# Nanobody variants against an Smr domain-containing protein

The target is an Smr domain-containing protein from the FCB group.

Target sequence: MLRTIDIAHAGQTSSEAIILLEVAISKAKEEGVVAVKIIHGLGSGSIAEKVRSWAQEQKGRFKAVIPGEDYNAFNKDAVNMRSEISNKQDRDFNSRNPGVTIFWL

Starting nanobody, numbered sequentially along the chain: QVQLQESGGGLVQSGGSLRLSCAASRNISNIQFIGWYRQAPGNQRELVASIVTPGKISYVDSVKGRFTISRDIAENTVYLQMNSLNPEDTAVYYCKGIELLRTRVEAYWGKGTQVTVSS

All structures and binding outcomes here come from computation, and none has been measured.

## 1. K96R + L100I

K96R + L100I is predicted to bind more weakly than the starting design, which remains the incumbent. Originally, CDR3 Lys96 forms a salt bridge with target Glu16, and Leu100 rests against target Ile5, Val23 and Ala24. Both replacements preserve chemistry while altering shape, but the variant cannot be placed reliably, so the cause is unclear.

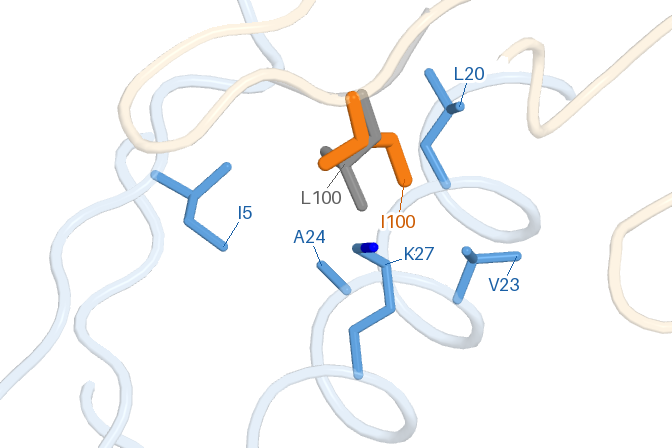
L100I near target Ile5, Leu20, Val23, Ala24 and Lys27, with the old side chain gray, the new one orange and target residues blue. Dashes in these pictures mark polar contacts in a single prediction; the text goes by what most predictions agree on, which may be fewer bonds.

## 2. Q32D + P54F

With Q32D + P54F, predicted binding is essentially unchanged, and the incumbent stays. In CDR1, Asp32 keeps the glutamine's contact with target Val23 and adds a salt bridge to Lys27. In CDR2, Phe54 reaches target Ser26 and Lys27, where proline made no steady contact. Losses elsewhere may offset these gains, including the backbone hydrogen bond from binder Thr103 to target Asp6.

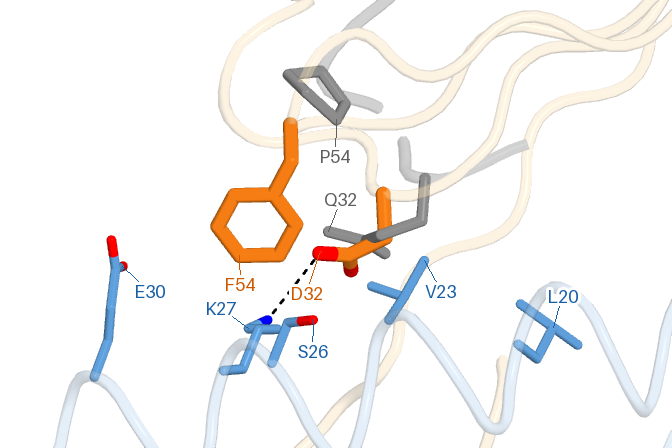
Q32D + P54F with target Leu20, Val23, Ser26, Lys27 and Glu30.

## 3. Q32D + V52T + P54F + V105S

Q32D + V52T + P54F + V105S is superior by the score and becomes the incumbent. Asp32 again pairs with target Lys27, while Phe54 now covers the helix from Val23 to Glu30. Binder position 52 moves from target Ile19 to Val23, and binder Lys56 gains a salt bridge with Glu22. Ser105 trades valine's backbone bond to target Asp6 and packing on Ile7 and Leu20 for a hydrogen bond to Gln12. Adding V52T and V105S evidently matters, though their shares cannot be separated.

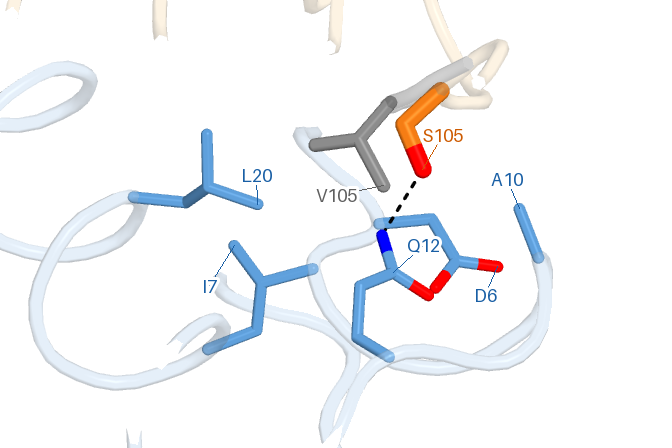
V105S with target Asp6, Ile7, Ala10, Gln12 and Leu20.

## 4. L100R + T103N

L100R + T103N is expected to reduce affinity sharply and is dropped. Leu100 fills a hydrophobic patch of target Ile5, Leu20, Val23 and Ala24. Arginine keeps only Ile5 and brings its positive charge close to target Arg3, a plausible double penalty. Asn103, like the threonine, only grazes the target.

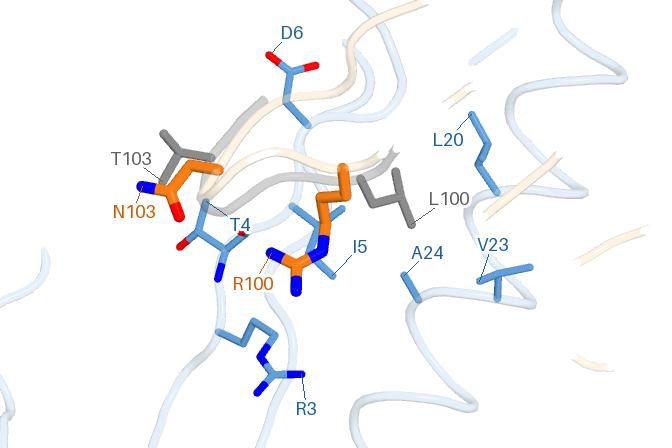
L100R + T103N with target Arg3, Thr4, Ile5, Asp6, Leu20, Val23 and Ala24.

## 5. S50R + S58K + I98P + L100I

S50R + S58K + I98P + L100I is far inferior by the score, leaving the incumbent in place. No dependable binding geometry emerges. Long cationic chains replace CDR2 serines at the edge of target Ile19, and proline replaces an isoleucine lying on target Glu16 and Leu20. Crowding, a distorted CDR3 or the altered branching at 100 could each contribute.

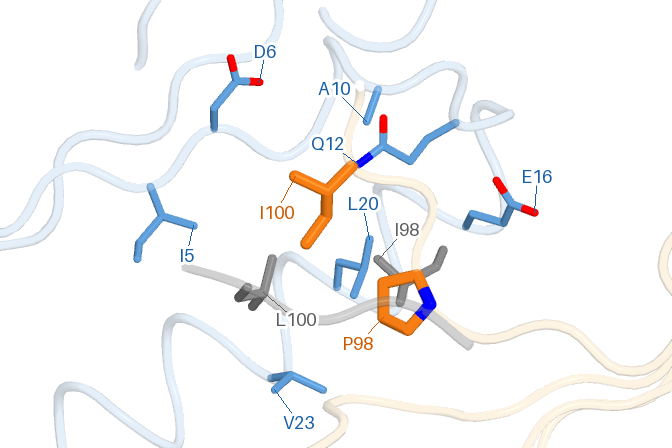
L100I + I98P laid onto the incumbent's pose, with target Ile5, Asp6, Ala10, Gln12, Glu16, Leu20 and Val23.

## 6. S58M + R104H

S58M + R104H leaves predicted binding about level and is not adopted. Methionine loses Ser58's marginal contact with target Ile19, and histidine brushes target Asp6 much as Arg104 does. Both positions appear peripheral.

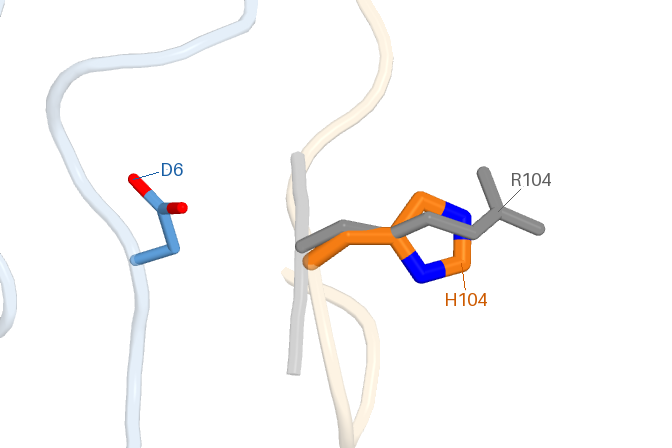
R104H beside target Asp6.

## 7. T53I + S105Y

T53I + S105Y is expected to enhance affinity and takes over as incumbent. Position 53 stays at the fringe of target Val23. Tyr105 gives up serine's bond to target Gln12, packs against Ile7 and Leu20, and hydrogen-bonds to the Leu20 backbone. A ring tipped with a hydroxyl seems suited to this greasy surface with an accessible backbone partner. Binder Thr103 regains its bond to target Asp6 and Phe33 reaches Leu20, while Leu100 withdraws from the helix.

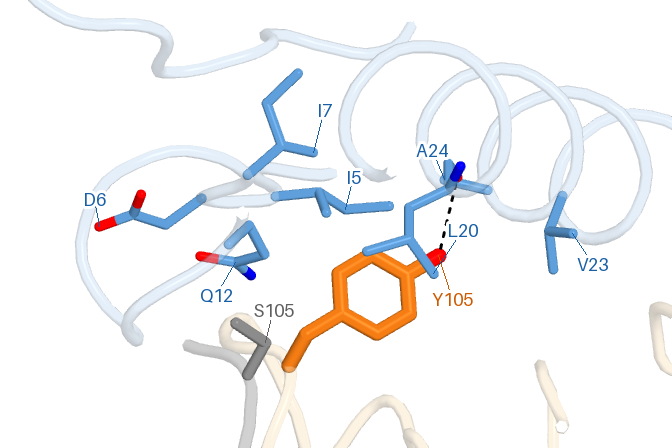
S105Y with target Ile5, Asp6, Ile7, Gln12, Leu20, Val23 and Ala24.

## 8. I98L + Y105L

Predicted binding is reduced by I98L + Y105L, so the incumbent stands. Leu98 keeps target Leu20 but loses Glu16. Leu105 still touches target Leu20, now with Ala10 and Gln12, but leaves Ile7 and has no hydroxyl for the backbone bond. Hydrophobicity alone may be insufficient here.

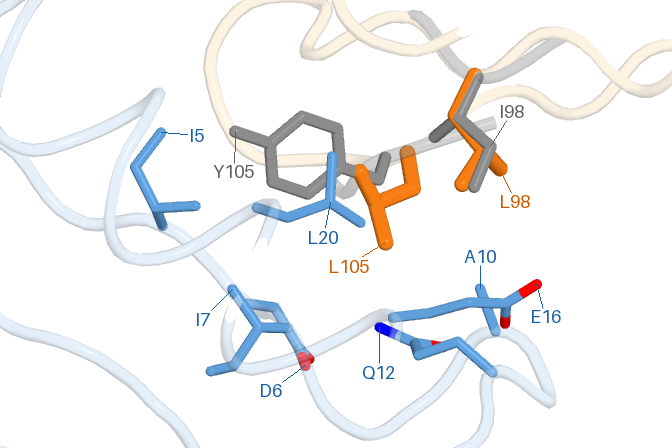
Y105L + I98L with target Ile5, Asp6, Ile7, Ala10, Gln12, Glu16 and Leu20.

## 9. F54R + R104I

F54R + R104I is inferior by the score and is set aside. Arg54 makes a salt bridge with target Glu30 and keeps Ser26, but loses phenylalanine's packing on Val23 and Lys27. An exposed ion pair may repay little of that lost cover. Position 104 remains marginal, with isoleucine just reaching target Ala10.

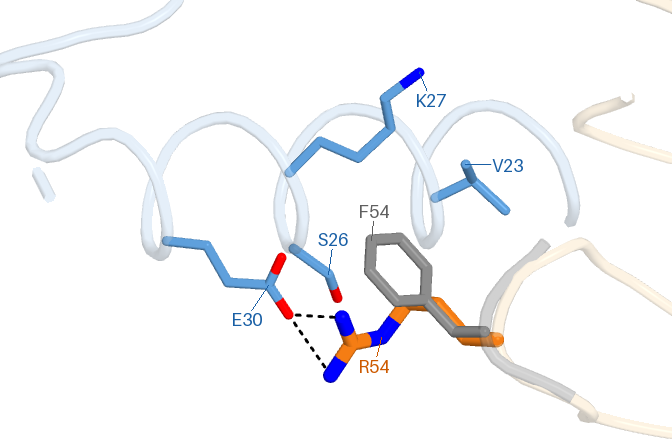
F54R with target Val23, Ser26, Lys27 and Glu30.

## 10. T103W + R104K

T103W + R104K is predicted to bind more tightly and is the new incumbent. Thr103 touches target Thr4 and bonds to the Asp6 backbone. Tryptophan instead spans from strand residues Arg3 and Ile5 to helix residues Lys27, Ala28 and Glu31. Its broad ring can lie against the aliphatic stems of charged side chains, which probably explains the gain, since Lys104 makes no lasting contact.

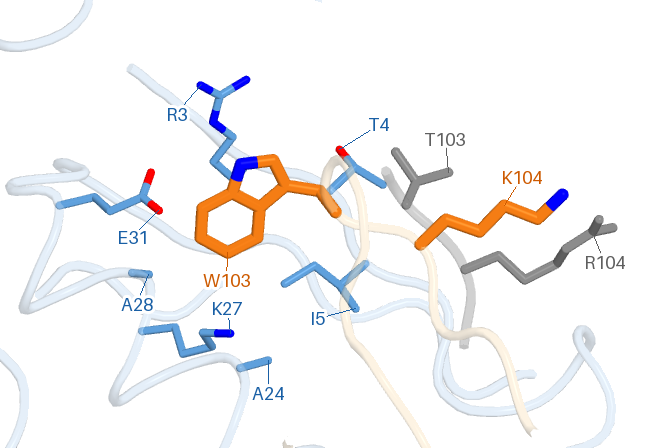
T103W + R104K with target Arg3, Thr4, Ile5, Ala24, Lys27, Ala28 and Glu31.

## 11. K104R + Y105S

K104R + Y105S is expected to reduce affinity, and the incumbent is retained. Arg104 merely skims target Asp6. Tyr105 by now packs on target Ile5, Ile7 and Leu20 and bonds to the backbone of Leu20 and Ala24; serine instead bonds to His9, Ala10 and Gln12. The binder shifts, and Trp103 loses target Arg3, Ile5 and Lys27, suggesting that the tyrosine helps seat the tryptophan.

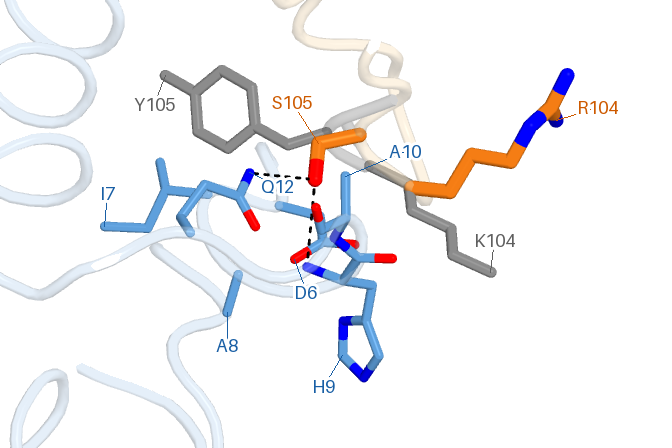
Y105S + K104R, with the old binder laid onto the new pose, near target Asp6, Ile7, Ala8, His9, Ala10 and Gln12.

## 12. I98T + E99L + W103T + Y105Q

Predicted binding falls with I98T + E99L + W103T + Y105Q, which is not kept. Thr98 still meets target Leu20, and position 99 stays out of contact. Thr103 scarcely reaches the strand, while Gln105 turns to target Ala10 and the Asp6 backbone. Binder Leu100 returns to the helix, apparently without compensating for the missing rings.

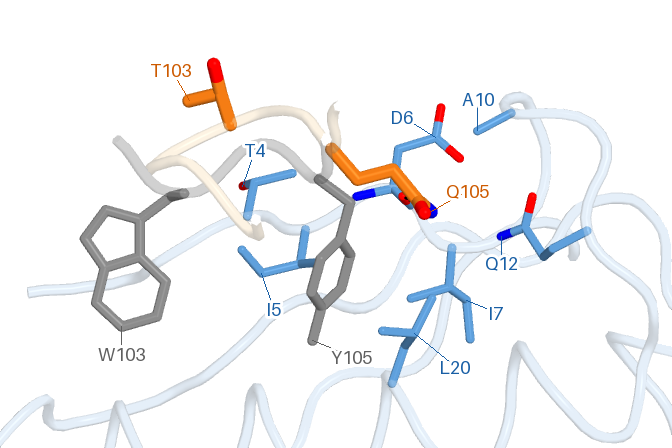
Y105Q + W103T with target Thr4, Ile5, Asp6, Ile7, Ala10, Gln12 and Leu20.

## 13. E99L + W103T

E99L + W103T is inferior by the score, so the incumbent continues. Thr103 recovers target Thr4 and the Asp6 backbone bond, but cannot bridge strand and helix. Neither residue at 99 engages the target, so losing tryptophan is the likelier cause, even with Tyr105 present.

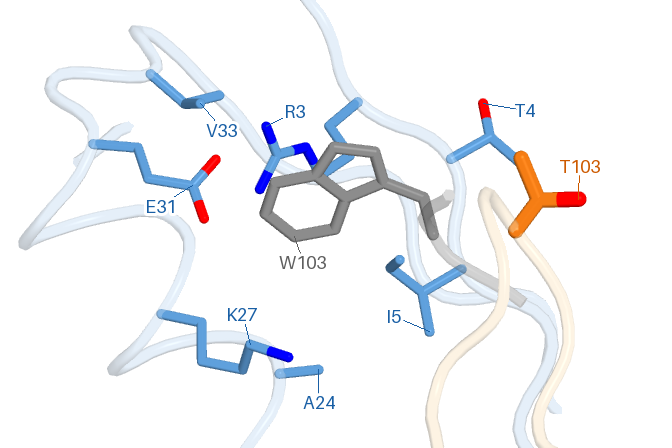
W103T with target Arg3, Thr4, Ile5, Ala24, Lys27, Glu31 and Val33.

## 14. I34M + Y105S

I34M + Y105S is predicted to bind more weakly and is discarded. CDR1 position 34 has no steady target contact with either side chain. Ser105 swaps tyrosine's packing for bonds to target Asp6 and Gln12, and the binder again shifts. Trp103 loses target Arg3 and Ile5, and binder Lys56 parts from Glu22, supporting an anchoring role for tyrosine.

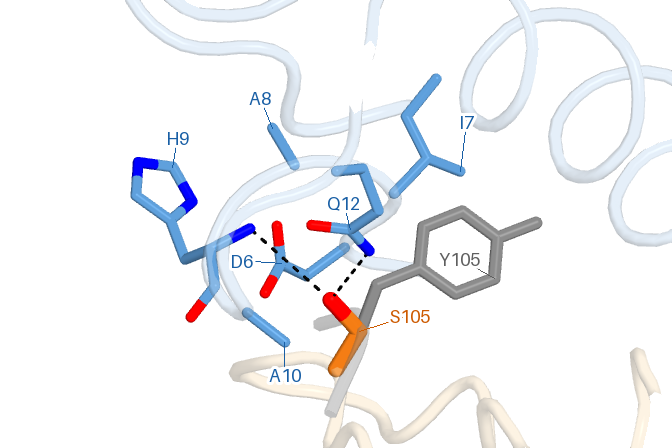
Y105S, with the old binder laid onto the new pose, near target Asp6, Ile7, Ala8, His9, Ala10 and Gln12.

## 15. S50T + T52K + F54R + L100A

For S50T + T52K + F54R + L100A, predicted binding is greatly reduced, and the incumbent holds. Thr52 and Phe54, both on target Val23, become long and cationic near target Lys27, which could cost packing and add repulsion. Ser50 and Leu100 make only slight contact beforehand. The variant's placement is too uncertain to assign blame.

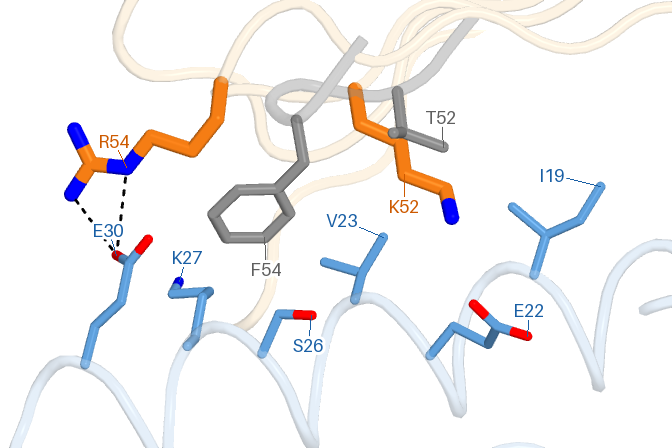
F54R + T52K with target Ile19, Glu22, Val23, Ser26, Lys27 and Glu30.

## 16. F54Y + Y105V

F54Y + Y105V is expected to lower affinity and is not carried forward. Tyr54 preserves phenylalanine's packing and adds hydrogen bonds to target Glu30 and the Lys27 backbone. Val105 touches target Ile5 and Ala10 but loses Ile7, Leu20 and the bonds to the helix backbone. That loss probably dominates, leaving the merit of Tyr54 unresolved.

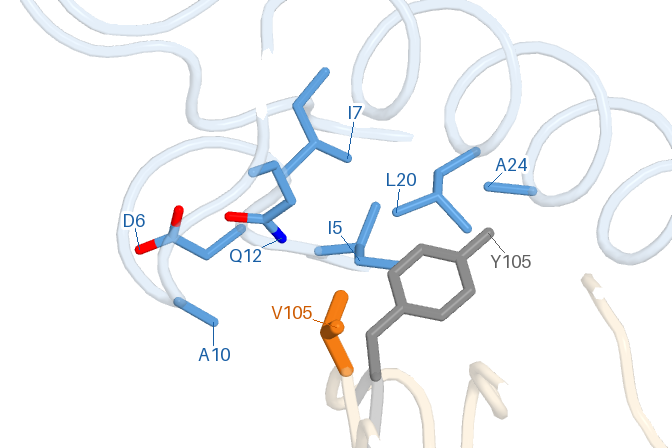
Y105V with target Ile5, Asp6, Ile7, Ala10, Gln12, Leu20 and Ala24.

## 17. T52N + S58N + W103T + Y105P

T52N + S58N + W103T + Y105P is far inferior by the score and is rejected. The asparagines leave contacts with target Val23 and Ile19 much as before. Thr103 only grazes target Asp6, and Pro105 sits against Asp6, Ala10 and Gln12 as the binder shifts. Removing both rings while constraining the CDR3 backbone may explain the large drop.

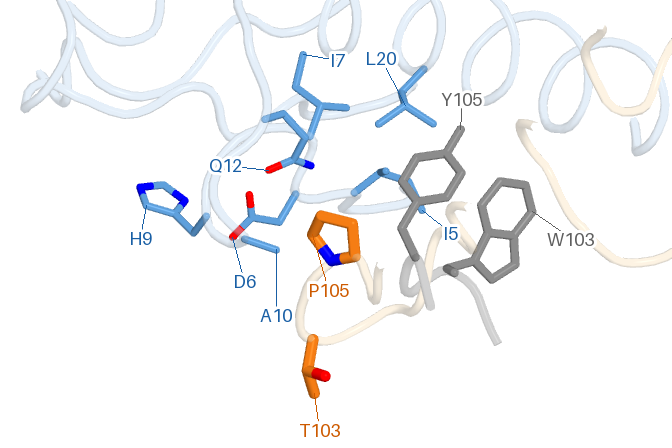
Y105P + W103T with target Ile5, Asp6, Ile7, His9, Ala10, Gln12 and Leu20.

## The resulting design and what the target favors

The best design is variant 10, carrying Q32D + V52T + T53I + P54F + T103W + R104K + V105Y. It is far superior to the start by the score, and its interface is modelled with confidence.

Final sequence: QVQLQESGGGLVQSGGSLRLSCAASRNISNIDFIGWYRQAPGNQRELVASITIFGKISYVDSVKGRFTISRDIAENTVYLQMNSLNPEDTAVYYCKGIELLRWKYEAYWGKGTQVTVSS

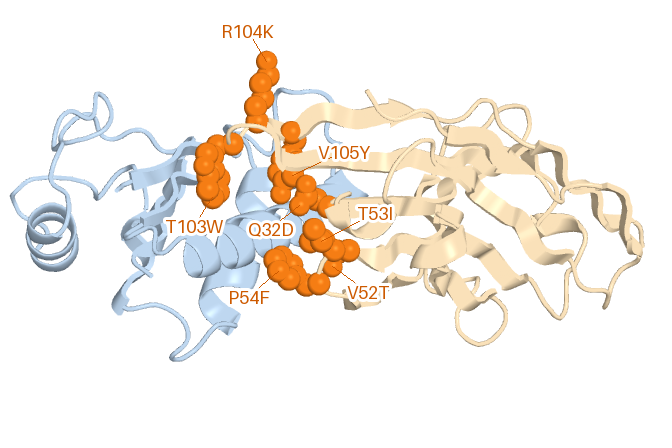
The whole final complex, with the target pale blue, the binder pale orange and side chains that differ from the start as orange spheres.

The predictions favor aromatic cover of the target's helix and neighboring strand, although every variant combines replacements and individual credit is inferred. Binder position 105 suits tyrosine, packing on target Ile5, Ile7 and Leu20 while bonding to the helix backbone. Position 103 suits tryptophan, bridging target Arg3 and Ile5 to Lys27, Ala28 and Glu31. Position 54 suits a ring across target Val23, Ser26, Lys27 and Glu30.

Around these, binder Phe33, Thr52 and Ile98 cover target Ile19, Val23 and Leu20, and framework Leu47 meets Ser15. Charges are complementary: binder Asp32 pairs with target Lys27, Lys56 with Glu22, and Lys96 with Glu16, which also accepts a hydrogen bond from binder Tyr37.

The predictions disfavor smaller side chains at 103 or 105, positive charge at 100 near target Arg3, and trading the ring at 54 for a salt bridge. Leu100 is prudent to keep despite its slight final contact, since every variant replacing it has lower predicted binding.